The surface at issue is a mostly helical patch on the winged helix-turn-helix transcriptional regulator from Cetobacterium, a member of a family of DNA-binding proteins. The chain shown may be only one domain of it. The patch mixes exposed aromatic rings, positive charges and a few acidic side chains, with a short loop on either side of one helix. The binder is a nanobody, a single antibody domain that makes most of its contacts through three loops, CDR1, CDR2 and CDR3.

Everything here, structures and outcomes alike, is a structure model's prediction; no experiment has checked it.

Target sequence: MKIREKYTCPLELAYDILKGKWKMVILYQIHWRGKASLSELENDIVGINQKMLLQHLKELMKFGFVEKYNYEGYPLRVEYFLTENRGKKVVKVLEMMQDIGKEILDEIEK

Starting nanobody sequence: QVQLQESGGGLVQPGGSLRLSCAASGTLNTDFIQGWYRQAPGKERELVASIGRRDSARYAESVEGRFTISRDNVKNTLYLQMNSLKPEDTAMYYCRDGYSNSWGQGTQVTVSS

In silico complex, binder last:
Amino acid sequence: MKIREKYTCPLELAYDILKGKWKMVILYQIHWRGKASLSELENDIVGINQKMLLQHLKELMKFGFVEKYNYEGYPLRVEYFLTENRGKKVVKVLEMMQDIGKEILDEIEK
Amino acid sequence: QVQLQESGGGLVQPGGSLRLSCAASGTLNTDFIQGWYRQAPGKERELVASIGRRDSARYAESVEGRFTISRDNVKNTLYLQMNSLKPEDTAMYYCRDGYSNSWGQGTQVTVSS
């Protein structure tokens, strides 16, 4: 993703990074698992494949939301987790969005 | 609004077992994540186990091999089977439903000789 030359406000940049079908759900699933492998995330998220998941994780790591951890020993494992500052900060935003989404879904089902 | 109620806590000797239950007032959406957390006095609440799509489970390193998370879609109940309990497992245990972002009230587990 390329950064725009001009923004009306910083919210637009955050939106550009997080928008799309998968990025917010990827972040939220990592939060819920604490840390997760690629196969665990692929299993957790409906409709994503590993190629698309890797592409999104690379971008989320570029912008400081996600880090990966390479486990020593055998077998070799790589797991992803949210960063201490920006990653944990975005969780607060996602929790509020989850609450709004659930509220609206409940109203639709009435 | 889904309400969650934990039960099954108590006092147990080291090496003992307990099974925690978390009864939901409505349907638990098993296409998303539920989990168990614990909090010892003066400590931050920590994730113990989570269960997601197709009952895929993940455990904290401190409990892996000793605890088993499961759920029953008919009873709308989340479970935590706790075996080989240690004094460091002493905490208030909470269930959480990720779909509704709901927490239970907690059940106390105390492991002491």

Residue numbers simply count along each chain as shown, not by an antibody numbering scheme.

In the starting model, CDR1 lies over the target's Y28, Q29, W32 and R33, with F32 and I33 of the binder making the contacts. CDR2 covers the charged part: R53 and R54 meet N43, S50 and S56 hydrogen-bond to R33, and R58 forms salt bridges with E40 and E79. CDR3 reaches the helical stretch from E95 to K102, where R96 pairs with E95, and G98 and Y99 bond to Q98 through their backbones. This is the first working design. Each mutant below is compared with the working design of its moment.

### Mutant 1: R53->Y

The substitution R53->Y falls in CDR2, and the mutant is much less likely to bind, by the model. In the working design, R53 hydrogen-bonds to N43 through its own backbone, and its side chain bonds to the backbone of N43 while resting against D44 and V46. With Y53 the model finds no placement it trusts, so there are no new contacts to read. A likely reason is charge: tyrosine lacks the positive charge that suits a site beside acidic D44. The working design is unchanged.

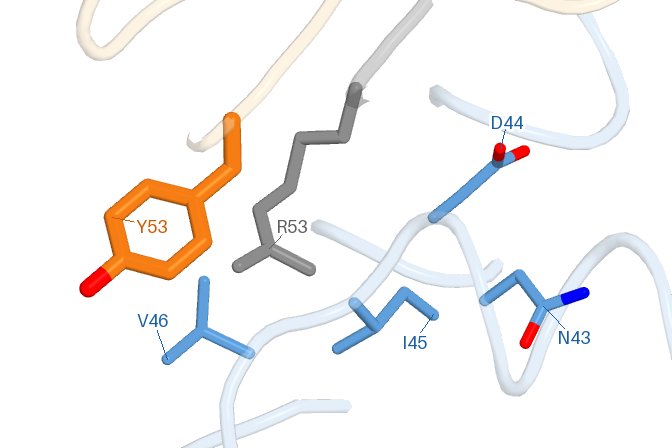
Close-up of R53->Y, with the old side chain in gray, the new one in orange and the target's N43, D44, I45 and V46 in blue. The close-ups each come from a single predicted structure, whose polar contacts are dashed; some don't hold up in repeat predictions, and the text doesn't count them.

### Mutant 2: S50->W with Y99->F

This mutant pairs S50->W in CDR2 with Y99->F in CDR3. It is a far poorer predicted binder than the working design, which stays in place. S50 is a small residue hydrogen-bonded to the target's R33. Y99 bonds to Q98 through its backbone and lies against K102. Neither replacement gets a dependable placement. Tryptophan is much bulkier than serine and may not fit at 50, but the two substitutions arrive together, so the blame cannot be divided.

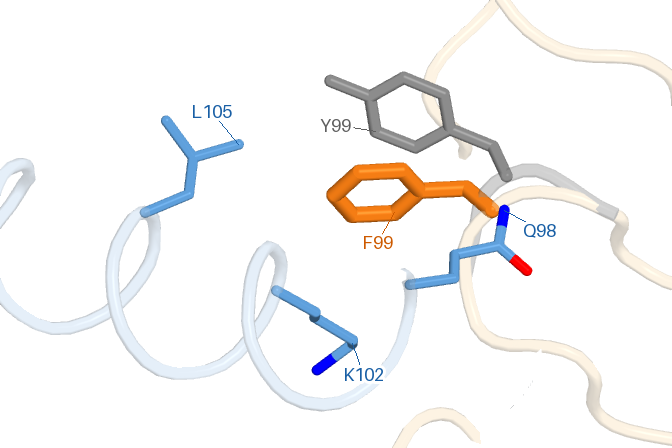
Close-up of Y99->F beside the target's Q98, K102 and L105.

### Mutant 3: S56->E

S56->E, also in CDR2, brings a large predicted loss, and the mutant is set aside. S56 bonds to the target's R33 through its backbone. The model cannot settle on a position for E56. Charge alone would suggest the opposite result, since a negative side chain near R33 looks favorable. The contacts do not explain this one.

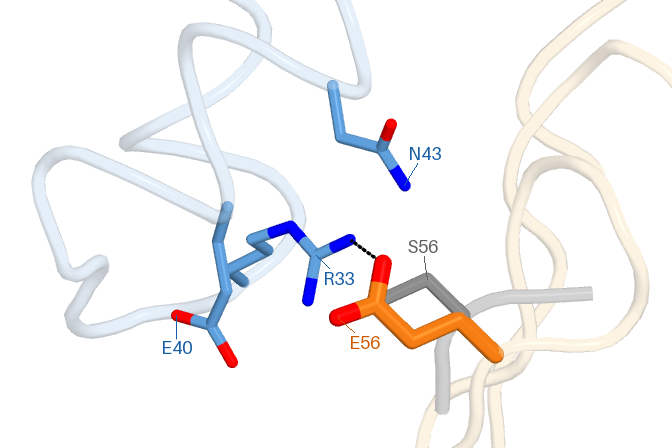
Close-up of S56->E near the target's R33, E40 and N43.

### Mutant 4: R53->Y with S100->D

R53->Y returns, now joined by S100->D in CDR3. The predicted effect is strongly negative, and the working design carries on as before. R53 has the contacts with N43, D44 and V46 already described, while S100 only comes near K102. The model again gives no trustworthy pose. Since R53->Y alone has an equally bad outcome, it could account for this result. An aspartate near the positive K102 might be expected to help, but this pair cannot show whether it does.

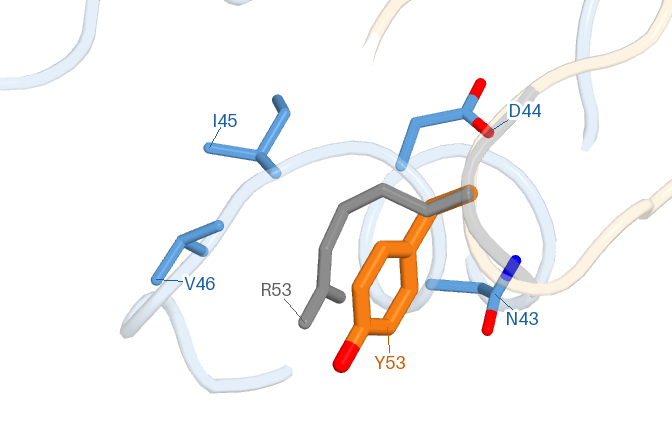
Close-up of R53->Y laid onto the earlier design's pose, with the target's N43, D44, I45 and V46.

### Mutant 5: I33->P

I33->P changes the middle of CDR1, and the mutant is a better predicted binder. It becomes the working design. I33 touches Q29, W32 and R33 of the target, whereas P33 keeps only W32. Around it, S50 gains a side-chain hydrogen bond to the backbone of W32 and packs against that residue. L47, in the framework, shifts from R33 to W32, and F32 loses its contacts with Q29 and W32. With contacts both won and lost, the list gives no clear reason for the gain.

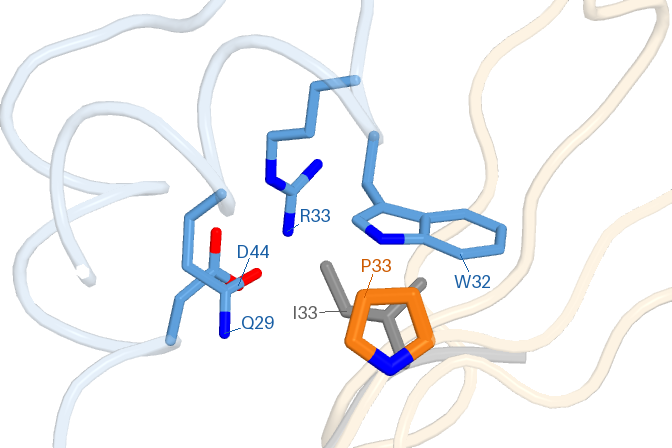
Close-up of I33->P with the target's Q29, W32, R33 and D44.

### Mutant 6: G35->N with Y99->W

Here G35->N, in CDR1, comes with Y99->W, in CDR3. The model predicts tighter binding, a plain gain, and both substitutions are carried forward. G35 has no side chain and only lies near W32; N35 hydrogen-bonds to the backbone of W32 and packs on it. W99 keeps the backbone bond to Q98 and the contact with K102, and adds L105. A larger aromatic surface beside greasy L105 and a new polar contact at W32 are both plausible sources of the gain, but the pair does not say how much each contributes.

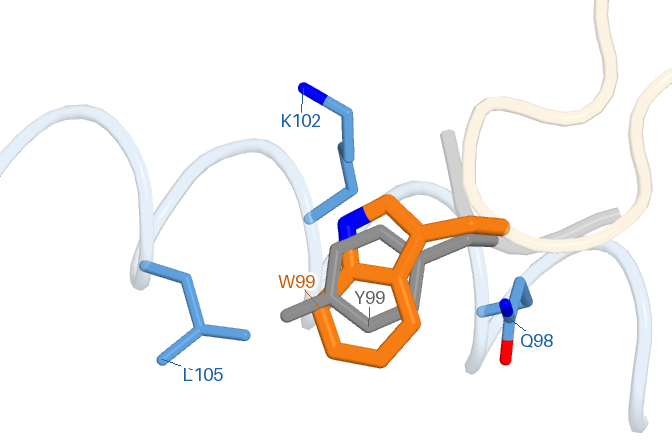
Close-up of Y99->W against the target's Q98, K102 and L105.

### Mutant 7: N101->T

N101->T sits near the end of CDR3. The mutant is predicted to bind much more weakly, so the working design keeps N101. That asparagine is close to W32 and D99 of the target without a firm contact to either. T101 does pack on K102, yet elsewhere R96 loses its salt bridge with E95 and W99 loses its backbone bond to Q98. Those two losses probably outweigh the one new contact.

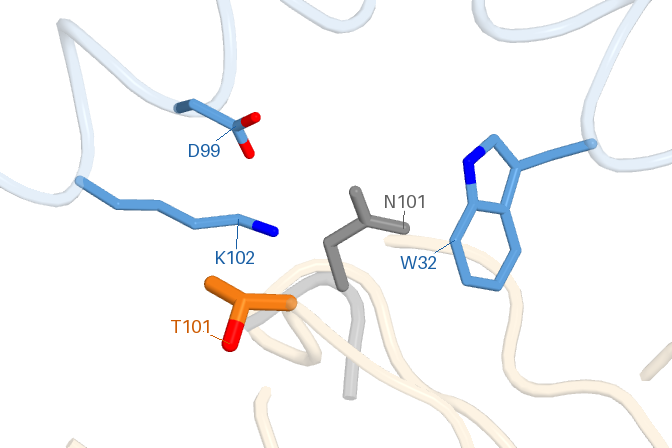
Close-up of N101->T with the target's W32, D99 and K102.

### Mutant 8: S56->G

With S56->G in CDR2, the predicted effect is close to nil, and the working design stays as it is. S56 now bonds to the target's R33 through both its backbone and its side chain. G56 has no side chain to offer, but the backbone bond remains. That surviving bond may be the part that matters at this position.

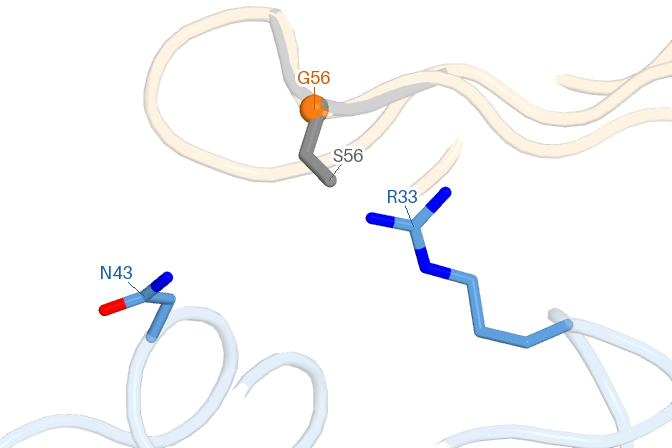
Close-up of S56->G near the target's R33 and N43.

### Mutant 9: G52->R

G52->R puts a long, charged side chain into CDR2 where there was none. By the model the mutant is much less likely to bind, and it is dropped. G52 lies close to the target's R33 without a steady contact. R52 has no reliable placement. The simplest inference is size: there may be little room here for a side chain.

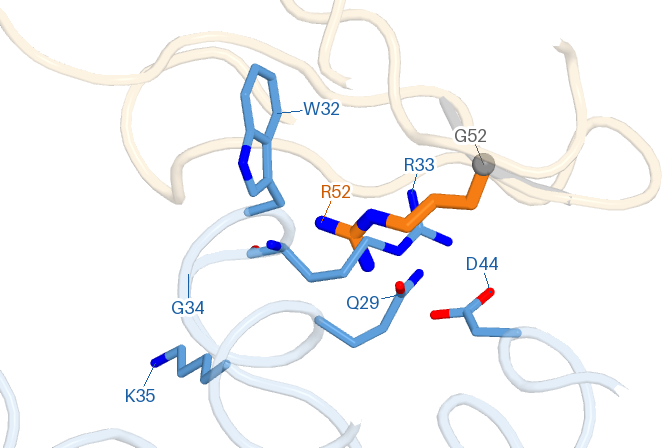
Close-up of G52->R laid onto the earlier design's pose, with the target's Q29, W32, R33, G34, K35 and D44.

### Mutant 10: G98->L with W99->Y

Two neighbors in CDR3 change together, G98->L and W99->Y. The result is a large predicted loss, and the working design holds. Both residues bond to the target's Q98 through their backbones, and W99 also covers K102 and L105. The model offers no credible pose for the mutant. Tyrosine at 99 is accommodated in the starting design, while leucine is far bulkier than glycine at 98. Even so, the pair does not isolate the cause.

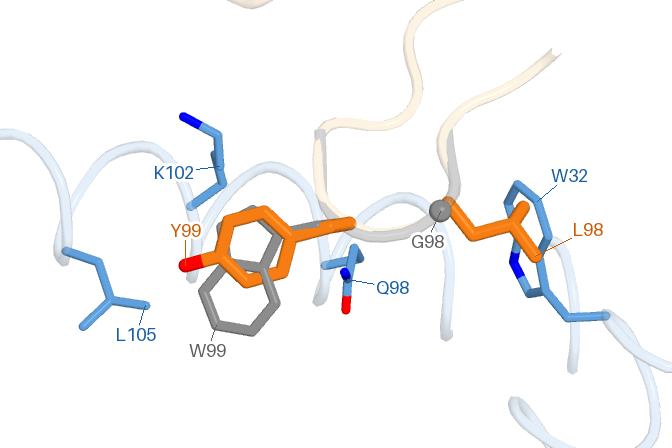
Close-up of W99->Y and G98->L laid onto the earlier design's pose, with the target's W32, Q98, K102 and L105.

### Mutant 11: R54->K

R54->K is a conservative substitution in CDR2, and the mutant is about as likely to bind as the working design, by the model. It is not carried forward. R54 hydrogen-bonds to the target's N43; K54 stays nearby but makes no lasting contact. Lysine keeps the positive charge, and the lost bond seems to be worth little in the prediction.

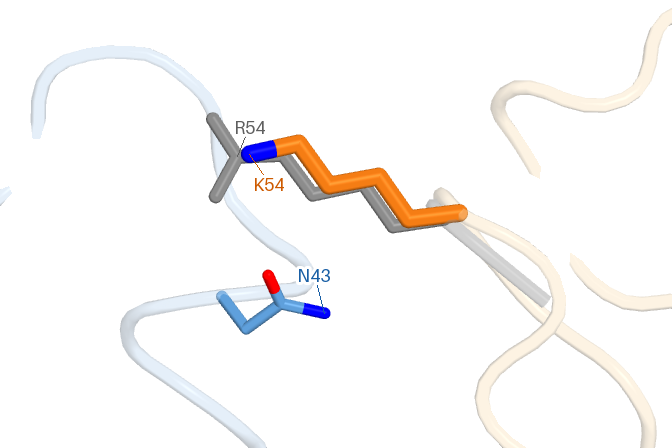
Close-up of R54->K beside the target's N43.

### Mutant 12: G52->P

Position 52 in CDR2 changes again, this time by G52->P. The mutant is a poorer predicted binder, and G52 stays. P52 does pack on the target's R33, where glycine only lies close. S50 gains a bond to the backbone of W32, and R96 gains one to H31. Against that, R53 loses its side-chain bond to N43 and its contact with V46, S56 loses its backbone bond to R33, and R58 ends up close to R33, positive beside positive. The losses in CDR2 plausibly outweigh the gains.

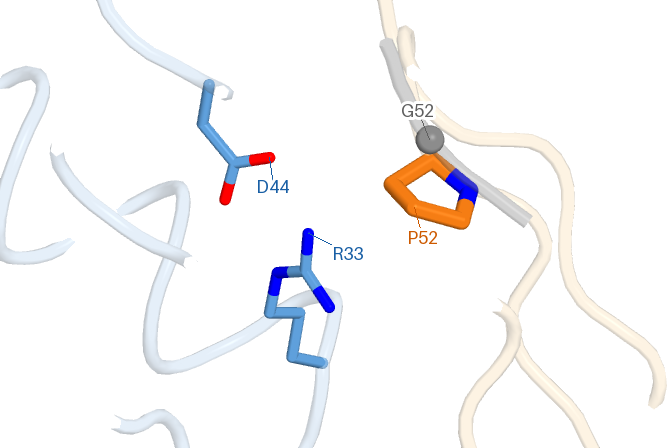
Close-up of G52->P with the target's R33 and D44.

### Mutant 13: N35->V with A57->S

N35->V in CDR1 is combined with A57->S in CDR2. The pair is less likely to bind, by the model, and the working design keeps N35 and A57. V35 still packs on the target's W32 but cannot make the side-chain hydrogen bond that N35 makes to its backbone. Residue 57 lies near R33 without a firm contact, as either alanine or serine. The missing bond at 35 is the visible difference, though the two substitutions are not tested apart.

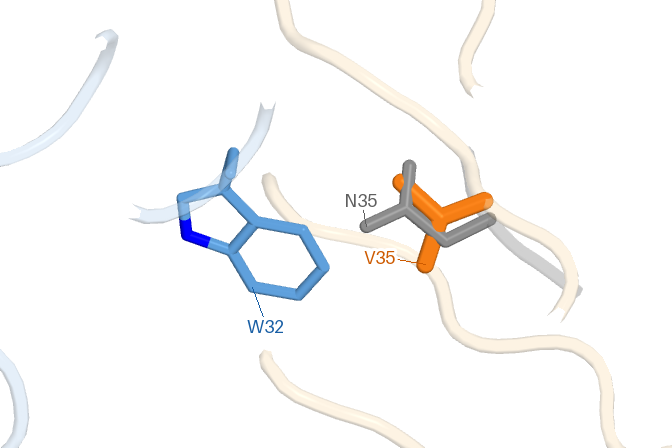
Close-up of N35->V against the target's W32.

### Mutant 14: F32->S with S56->N

This mutant joins F32->S in CDR1 to S56->N in CDR2. Predicted binding is about level with the working design, which is kept. F32 packs on Y28 and W32 of the target, and S32 holds no lasting contact there. N56 keeps the backbone bond to R33 and loses the side-chain one, much as G56 does. The aromatic contact at 32 therefore looks dispensable in the model, unless N56 is quietly compensating for its loss.

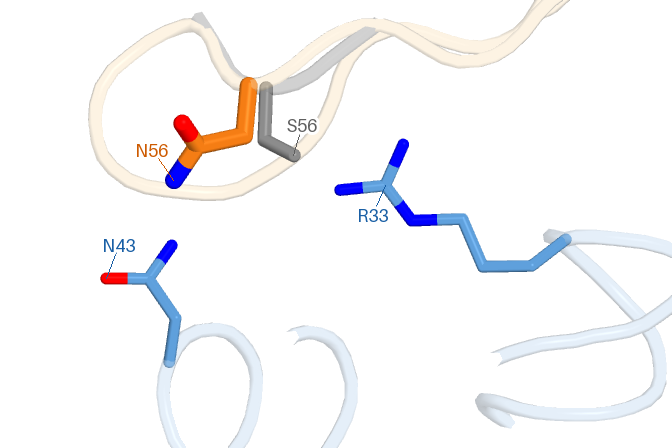
Close-up of S56->N near the target's R33 and N43.

### Mutant 15: R58->K with R96->S

R58->K in CDR2 and R96->S in CDR3 come together, and the mutant is predicted to bind more weakly. The working design does not change. K58 retains the salt bridges with E40 and E79 and the bond to the backbone of K35, but no longer packs on R33. S96 still touches W32, but being uncharged it cannot pair with E95. The lost salt bridge is a reasonable suspect, though the lost packing at R33 may contribute too.

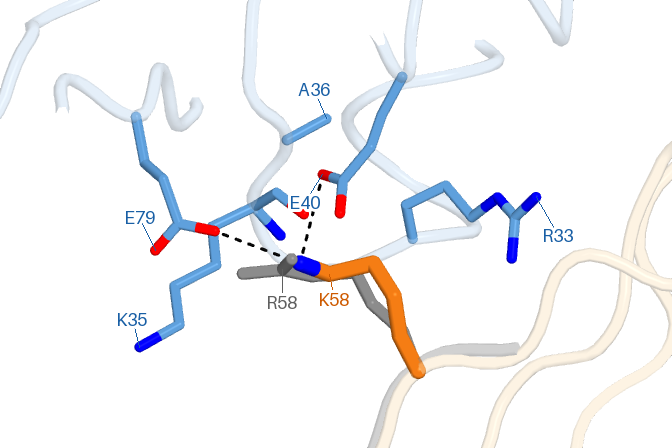
Close-up of R58->K with the target's R33, K35, A36, E40 and E79.

### Mutant 16: S50->R with S56->A

Both substitutions, S50->R and S56->A, lie in CDR2 over the target's R33. The predicted effect is strongly negative, and the mutant is discarded. S50 and S56 each bond to R33 through backbone and side chain, and S50 also packs on it. The model cannot place the altered loop with confidence. Arginine is much larger than serine and brings a second positive charge towards R33, which may be the trouble, but S56->A has no test of its own.

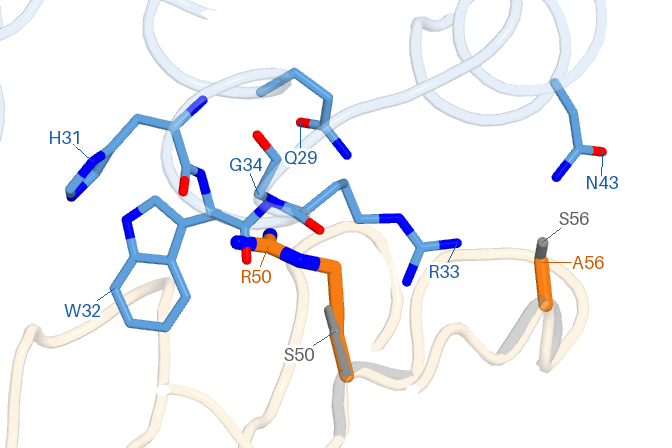
Close-up of S50->R and S56->A laid onto the earlier design's pose, with the target's Q29, H31, W32, R33, G34 and N43.

### Mutant 17: S50->E with I51->Y

S50->E is paired with its neighbor I51->Y, again in CDR2. A large predicted loss follows, and the working design stands. S50 has the same bonds to R33 as before, and I51 is merely close to that residue. Neither new side chain has a dependable position. Glutamate carries the charge that should suit R33, so charge does not explain the result. Bulk might, at either position.

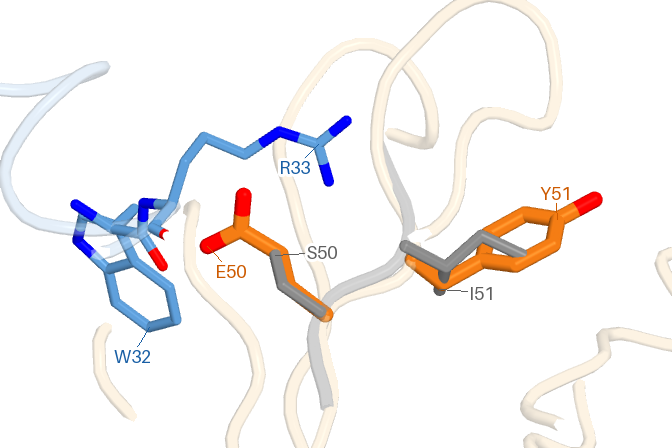
Close-up of S50->E and I51->Y laid onto the earlier design's pose, with the target's W32 and R33.

### The best design

The overall best is the working design set by mutant 6. It differs from the start by I33->P, G35->N and Y99->W, and is a far better predicted binder than the starting nanobody. The model is only moderately confident in its interface.

Final nanobody sequence: QVQLQESGGGLVQPGGSLRLSCAASGTLNTDFPQNWYRQAPGKERELVASIGRRDSARYAESVEGRFTISRDNVKNTLYLQMNSLKPEDTAMYYCRDGWSNSWGQGTQVTVSS

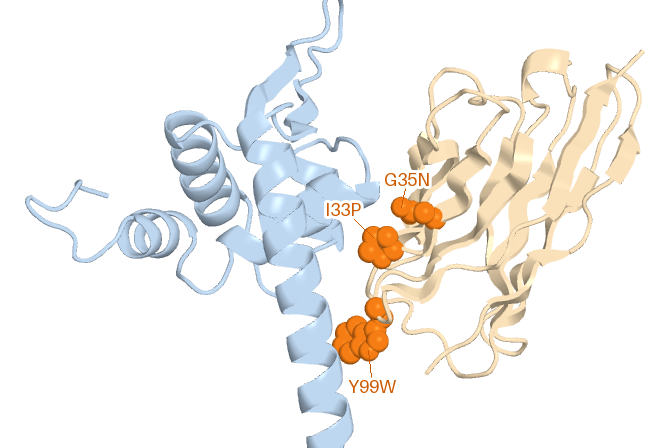
The whole final complex, with the target in pale blue, the binder in pale orange and the side chains that differ from the start as orange spheres.

### What this target wants from a binder

The predictions favor a binder that is small over R33, positively charged beside the acidic residues, and aromatic against K102 and L105.

Over R33, serine at 50 is the safest choice: tryptophan, arginine and glutamate all come with large predicted losses, though each has a companion substitution. Glycine at 52 is better supported, since arginine and proline each do worse alone. At 56, glycine matches serine, and asparagine appears in a mutant that holds level, while glutamate alone fares much worse. Keeping the backbone bond to R33 seems to matter more than the side chain.

Near N43 and D44, arginine at 53 is strongly favored over tyrosine, whereas 54 accepts arginine or lysine. Arginines at 58 and 96 face E40, E79 and E95; changing both weakens predicted binding, with the shares unknown.

Around W32, proline at 33 is favored over isoleucine. Asparagine at 35 offers a side chain that can both bond and pack, and the evidence for it is good but always shared with another substitution. Phenylalanine at 32 looks optional.

In CDR3, tryptophan at 99 is part of a predicted gain, and glycine at 98 is best left alone, although leucine there is tested only alongside W99->Y. Asparagine at 101 deserves protection despite its weak contacts, because threonine alone brings a large predicted loss. What to avoid, then, is bulk over R33, loss of positive charge opposite the acids, and changes in CDR3 that disturb the contacts with E95 and Q98.